User: How does this minibinder sit on its target, a BrnT family toxin?

Starting design: RRIIEFSPNLTRPEKDLYFDIKEEFFREVLAPDGPDSPPSPSEREAEREAYREFKREKAEYERSLQ

Target: MKEDYEFEWDSEKAKTNSHKHGISFPEAETIWDDPQALEVHLVSDPEDRWAIIGRTAKDCYLTAIFTWRDSRIRIISARKSTKKEIDSYEKYQ

This is the structural model for those sequences.
Amino acid sequence: MKEDYEFEWDSEKAKTNSHKHGISFPEAETIWDDPQALEVHLVSDPEDRWAIIGRTAKDCYLTAIFTWRDSRIRIISARKSTKKEIDSYEKYQ
Amino acid sequence: RRIIEFSPNLTRPEKDLYFDIKEEFFREVLAPDGPDSPPSPSEREAEREAYREFKREKAEYERSLQ
């Protein structure tokens, strides 16, 4: 059964992320449906930021940076995963 | 889903991922053409301090590998 997550983001950041990385934030939402996704804590200051590495609904490996805003996931950036990130994801399996 | 926070209990693959992904994160955040909305001076300094701490952690990890 799918997770019932709510998402948000800064619309200007979504536009520039799409230009820079070719990844839309709506596409990145599907990473959170990957039961094999890995979440990594990155930093605490000025706010907690996390990374999630996983496969999207289109079976692409993406890495997204996010933070929690109450019960909502705020997507900060999203990009294709690097080779090293994919290798780590696969070894963990 | 697995959650990776730095701890002594991480496996080697988890530690490798932790350091690899943080290095990529800091590379992007600290780039001259970083985020579209430039952080405030205090936010930028917090990011630099976090990066210095990360480098110390990474060096310690690499020494432990021998």

Model: The binder's opening strand pairs with a target strand, with backbone hydrogen bonds from Arg2 and Ile4 to target Ala37, Glu39 and His41. Its first helix lays Leu17, Ile21 and Phe25 across a hydrophobic target surface that includes Val40, Leu42 and Ile65. A loop leads to a second helix, which reaches target Pro46 and Arg49. All structures and effects on binding here are computed, not measured, with each outcome reflecting how a structure prediction model judges the interface.

User: With that design as the reference, what does the binder swap p.Glu5Arg do?

Model: Glu5, just past the strand, rests against target Trp50. The mutant ranks about the same, so the reference stays. Arginine keeps that contact and adds target His41, which suggests that either charge is acceptable here.

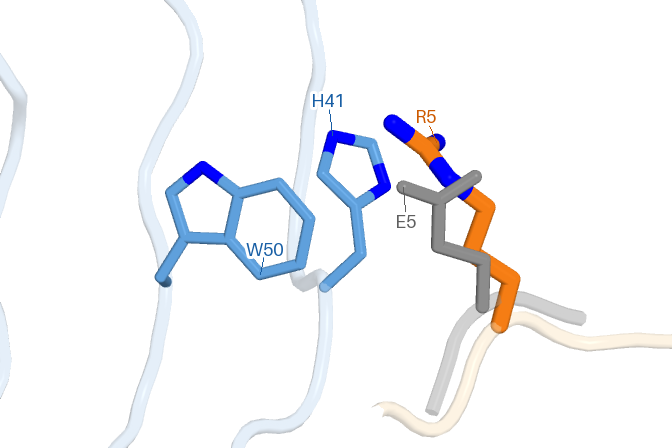
The swap p.Glu5Arg, with the old side chain in gray, the new one in orange, and target His41 and Trp50 in blue. Only one of the repeated predictions is pictured each time, with dashes for its possible hydrogen bonds; the text goes by what most predictions agree on, which may be fewer bonds.

User: What about p.Tyr18His with p.Asp36Glu?

Model: Tyr18 in the first helix grazes target Val40 and His41, while Asp36 in the loop skims target Lys13, Thr16 and Asn17. The ranking is essentially unchanged, and neither swap is kept. His18 remains peripheral. Glu36 meets target Lys13 and forms a salt bridge with target Arg74, to no evident advantage.

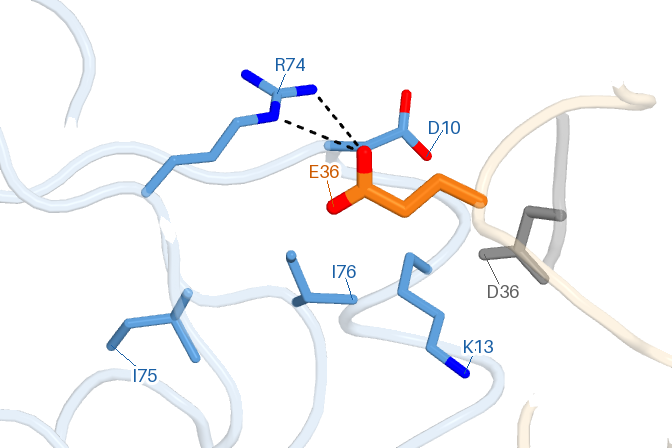
The swap p.Asp36Glu near target Lys13, Arg74 and Ile76, with the old binder overlaid on the new pose.

User: And p.Asp20Glu?

Model: Asp20, on the first helix, only brushes target Lys84 and Ser88. This mutant ranks level with the reference and is set aside. The longer glutamate hydrogen-bonds to target Thr82 and lies against Lys84 and Glu85, but repulsion from that last residue may offset the gain.

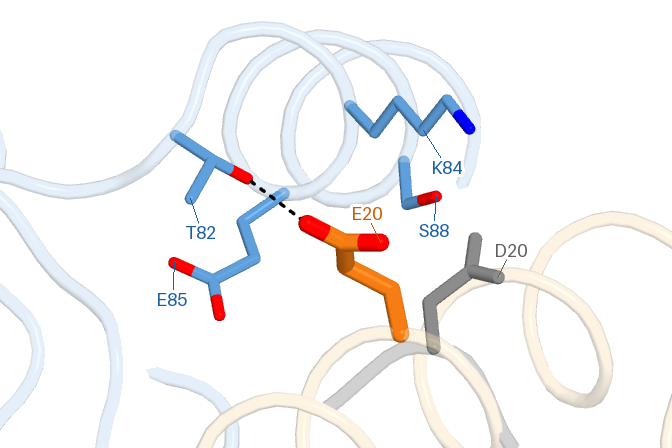
The swap p.Asp20Glu beside target Thr82, Lys84, Glu85 and Ser88.

User: How do p.Lys22Phe and p.Glu47Leu fare together?

Model: Lys22 in the first helix touches target Leu42 and hydrogen-bonds to its backbone, while binder Glu47 in the second helix forms a salt bridge with target Arg49. The pair ranks worse and is dropped. Phe22 contacts target Leu42 and Val43, Leu47 meets target Pro46, and binder Glu5 leaves target Trp50. Trading polar bonds for nonpolar contact may be the cost, though neither swap can be singled out.

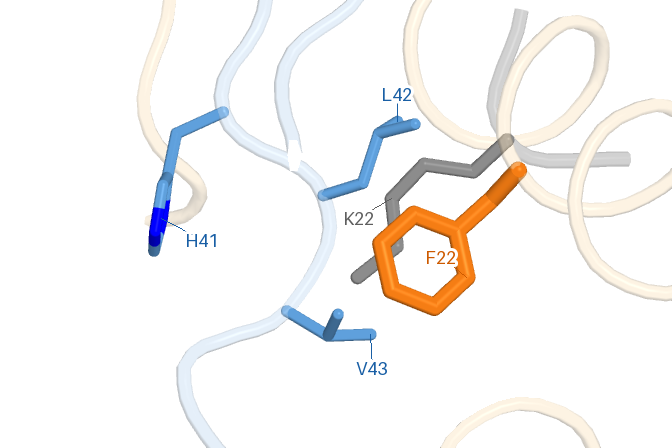
The swap p.Lys22Phe with target His41, Leu42 and Val43.

User: What happens with p.Asp20Trp?

Model: This again replaces the aspartate at the fringe of target Lys84 and Ser88. It ranks much the same, leaving the reference in place. Tryptophan spreads over target Thr82, Lys84 and Glu85 and hydrogen-bonds to the last, so extra contact here seems to count for little.

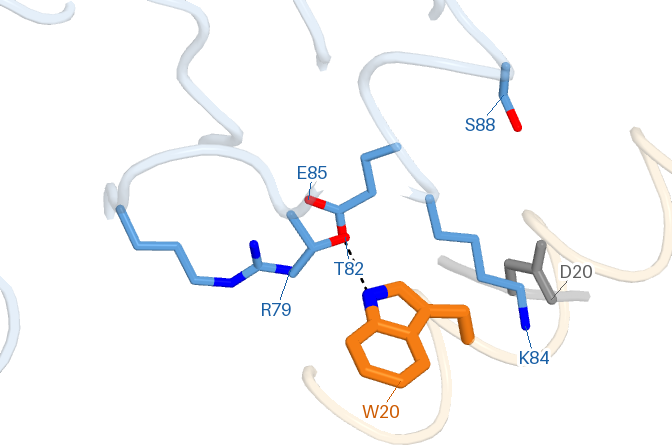
The swap p.Asp20Trp among target Arg79, Thr82, Lys84, Glu85 and Ser88.

User: And p.Pro39Glu?

Model: Pro39 sits in the loop between the binder's helices, with no consistent target partner. The mutant ranks far better and becomes the reference. The glutamate itself only grazes target Lys13, but binder Asp33 gains a backbone hydrogen bond to target Lys20, binder Pro35 meets target Asn17, and binder Asp20 meets target Lys84. Removing a rigid proline may let the loop settle, while the negative charge probably suits the nearby lysines.

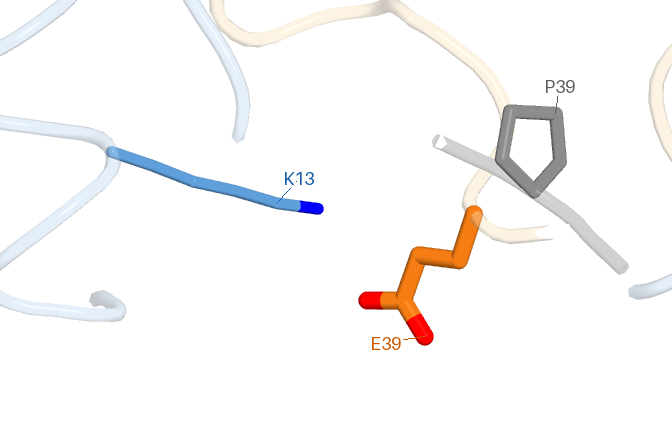
The swap p.Pro39Glu with target Lys13.

User: What do p.Arg2Gln and p.Glu28Asn do?

Model: Besides pairing with the target strand, Arg2 leans on target Leu38. Glu28, in the first helix, now forms a salt bridge with target Lys20. Together the swaps rank worse, so both are discarded. Gln2 preserves the pairing and exchanges Leu38 for a hydrogen bond to target Tyr92, while Asn28 hardly reaches target His21 and Arg79. The lost salt bridge is a plausible cause, but either swap could contribute.

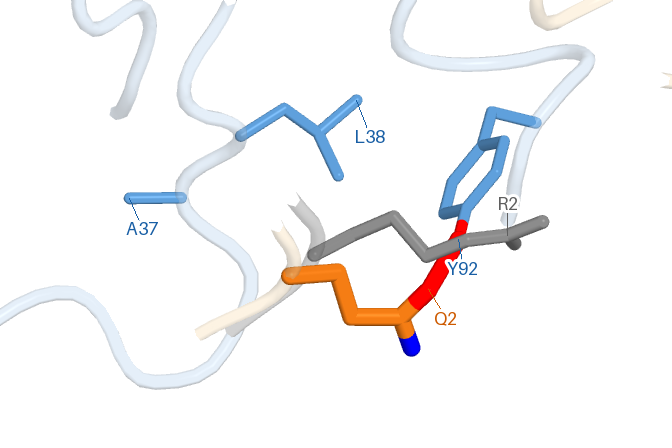
The swap p.Arg2Gln beside target Ala37, Leu38 and Tyr92.

User: How about p.Glu24Arg?

Model: Glu24, on the first helix, lies against target Arg79 and Thr82. The ranking holds steady, as does the reference. Arg24 puts a positive charge near target Arg79, and contacts shift elsewhere: binder Val29 gains target Ile65, for example, while binder Leu17 loses target Val40. Gains and losses may balance.

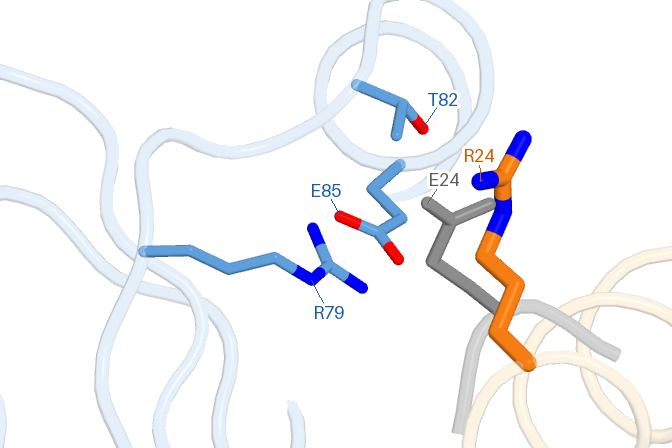
The swap p.Glu24Arg near target Arg79, Thr82 and Glu85.

User: What about p.Arg1His with p.Glu47Tyr?

Model: Arg1 hydrogen-bonds to the target's Tyr5 and Pro35, touches its Ala37 and forms a salt bridge with its Glu39. Binder Glu47 pairs with target Arg49. This mutant ranks better, and both swaps enter the reference. His1 nestles against target Trp32, hydrogen-bonding to target Glu39 and the backbone of target Trp32 and Asp34. Binder Tyr47 and Ala46 both meet target Pro46. A closer fit at either site could outweigh the lost salt bridges, but the credit cannot be divided.

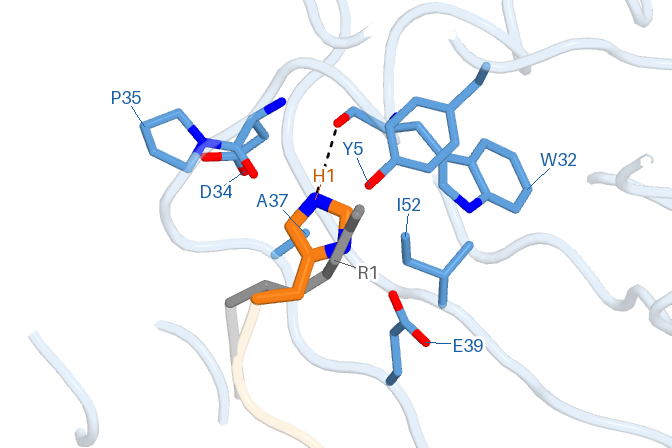
The swap p.Arg1His among target Tyr5, Trp32, Asp34, Pro35, Ala37 and Glu39.

User: And p.Arg2Lys?

Model: Arg2 bonds through its backbone to target Ala37 and Glu39 and contacts target Leu38 and Tyr92. Lysine ranks about equally and is not adopted. It reproduces all those contacts, as might be expected of another long, positive side chain.

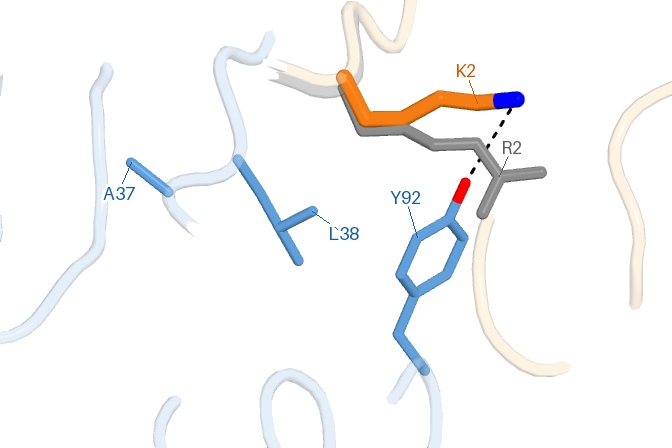
The swap p.Arg2Lys with target Ala37, Leu38 and Tyr92.

User: What does p.Glu5Arg do in this reference?

Model: Glu5 still rests on target Trp50. The mutant ranks neither better nor worse, so glutamate stays. Arginine again adds target His41, a contact that appears dispensable.

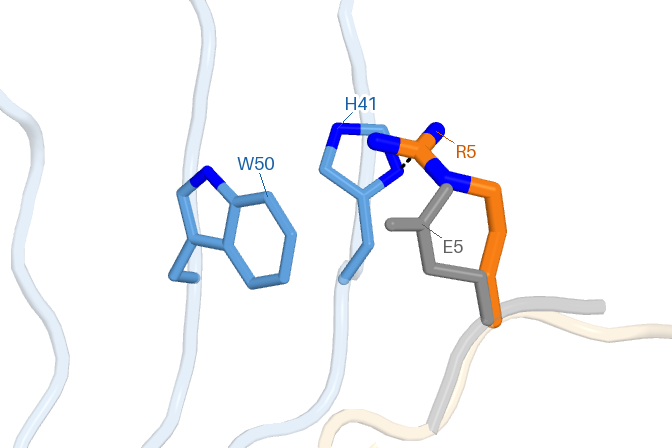
The swap p.Glu5Arg beside target His41 and Trp50.

User: How does p.Asp33Glu fare?

Model: Asp33 makes the loop's backbone hydrogen bond to target Lys20. The result is a rough tie, and the reference stands. Glu33 keeps the bond, presumably because it depends little on side-chain length, although binder Glu5 slips off target Trp50.

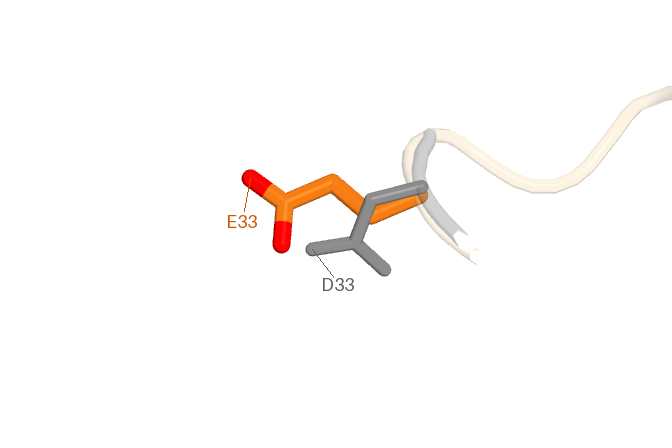
The swap p.Asp33Glu, with no target residue near enough to draw.

User: And p.Phe25Ser?

Model: Phe25 reaches from the first helix to target Leu42, Val43, Arg49 and Ile65. The mutant ranks far worse and is rejected. Serine retains only Leu42. Farther away, binder His1 loses target Trp32 and binder Arg2 loses target Leu38, while binder Tyr18 and Lys22 pick up target Val40. A small polar side chain probably leaves the hydrophobic patch unfilled and lets the binder shift.

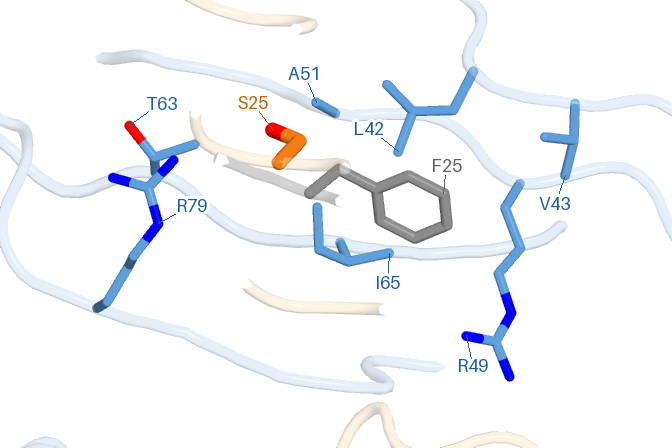
The swap p.Phe25Ser among target Leu42, Val43, Arg49 and Ile65.

User: What happens with p.Glu39Lys?

Model: In the current reference, binder Glu39 forms a salt bridge with target Lys13. Reversing the charge ranks worse, so glutamate is retained. Lys39 finds no lasting partner, binder Asp33 loses its bond to target Lys20, and binder Pro35 leaves target Asn17 and Ser77. Since lysine also lacks proline's ring, the negative charge itself seems to help seat this loop.

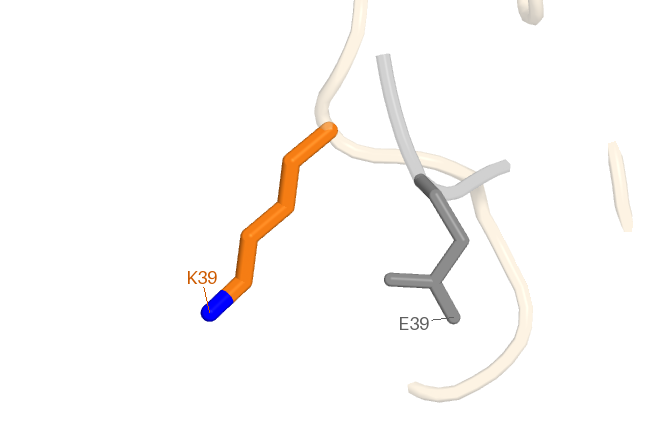
The swap p.Glu39Lys, with the old binder overlaid on the new pose and no target residue near enough to draw.

User: What about p.His1Arg with p.Ile21Val?

Model: His1 hydrogen-bonds to target Trp32, Asp34 and Glu39, while Ile21 in the first helix sits against target Val40, Ala51 and Thr63. The pair ranks on a par with the reference and is not carried forward. Arg1 keeps the Trp32 bond and regains target Pro35 and the salt bridge to target Glu39. Val21 touches target Val40 and Glu85. This hints that histidine is not essential to the earlier gain, though the second swap clouds the comparison.

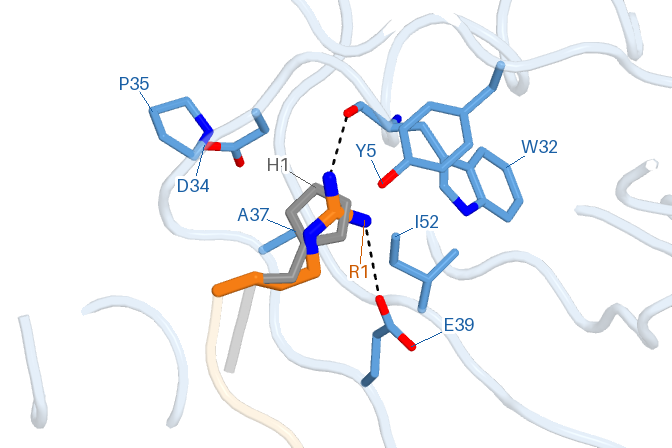
The swap p.His1Arg among target Tyr5, Trp32, Asp34, Pro35, Ala37 and Glu39.

User: And p.Arg2Lys combined with p.Glu5Arg?

Model: Arg2 pairs with the target strand and touches target Leu38 and Tyr92, and Glu5 touches target Trp50. No real change in rank follows, so neither swap stays. Lys2 adds a hydrogen bond to Tyr92 and Arg5 reaches target His41, but they seem as neutral together as apart.

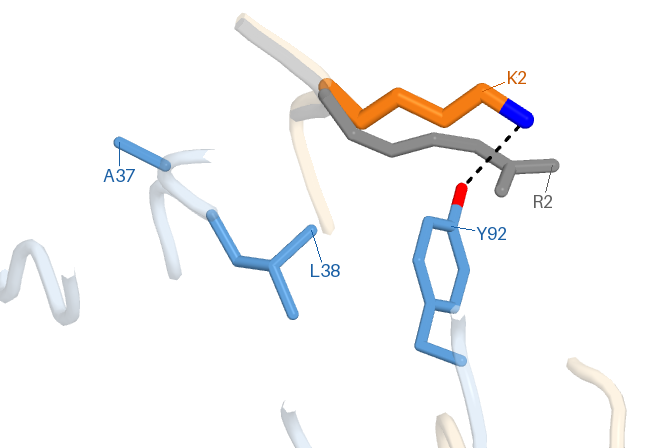
The swap p.Arg2Lys near target Ala37, Leu38 and Tyr92.

User: How about p.Glu5Arg with p.Glu24Arg?

Model: Glu5 contacts target Trp50, and Glu24 contacts target Arg79 and Thr82. The mutant ranks about the same, and the reference is kept. Arg5 stays on Trp50, while Arg24 approaches the similarly charged Arg79. Binder Arg2 gains hydrogen bonds to the backbone of target Gln36, Tyr89 and Tyr92, perhaps offsetting losses that include the salt bridge from binder Glu28 to target Lys20.

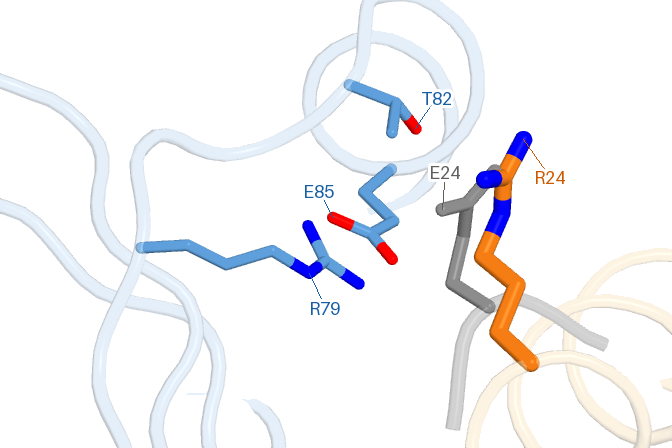
The swap p.Glu24Arg with target Arg79, Thr82 and Glu85.

User: Which design is best overall, and what does this target want?

Model: The best carries p.Arg1His, p.Pro39Glu and p.Glu47Tyr. It ranks far better than the start, and its interface is predicted with confidence.

Final design: HRIIEFSPNLTRPEKDLYFDIKEEFFREVLAPDGPDSPESPSEREAYREAYREFKREKAEYERSLQ

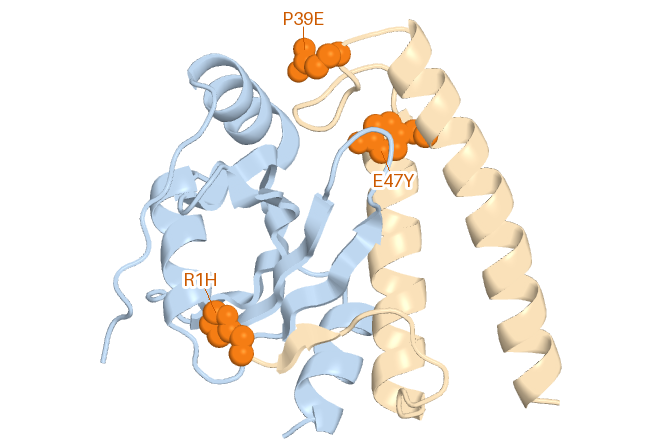
The whole final complex, with the target in pale blue, the binder in pale orange, and the side chains changed from the start as orange spheres.

The predictions favor a binder that pairs with the target strand through positions 2 and 4 and covers the adjacent hydrophobic surface with Leu17, Ile21 and Phe25. Position 25 appears to need a large nonpolar side chain, whereas valine is tolerated at 21, at least alongside Arg1. Arginine and lysine both serve at 2.

They also favor an acidic residue at binder position 39, near target Lys13, with the loop lying along target Asn17 and Lys20. Histidine at 1 and tyrosine at 47 are favored as a pair, though arginine may do as well at 1. The swaps tried at 5, 18, 20, 24, 33 and 36 make little difference, even when they add contacts.

For predicted binding, the things to avoid are a small polar residue at 25 and lysine or proline at 39, along with two combinations whose parts remain unseparated: p.Lys22Phe with p.Glu47Leu, and p.Arg2Gln with p.Glu28Asn.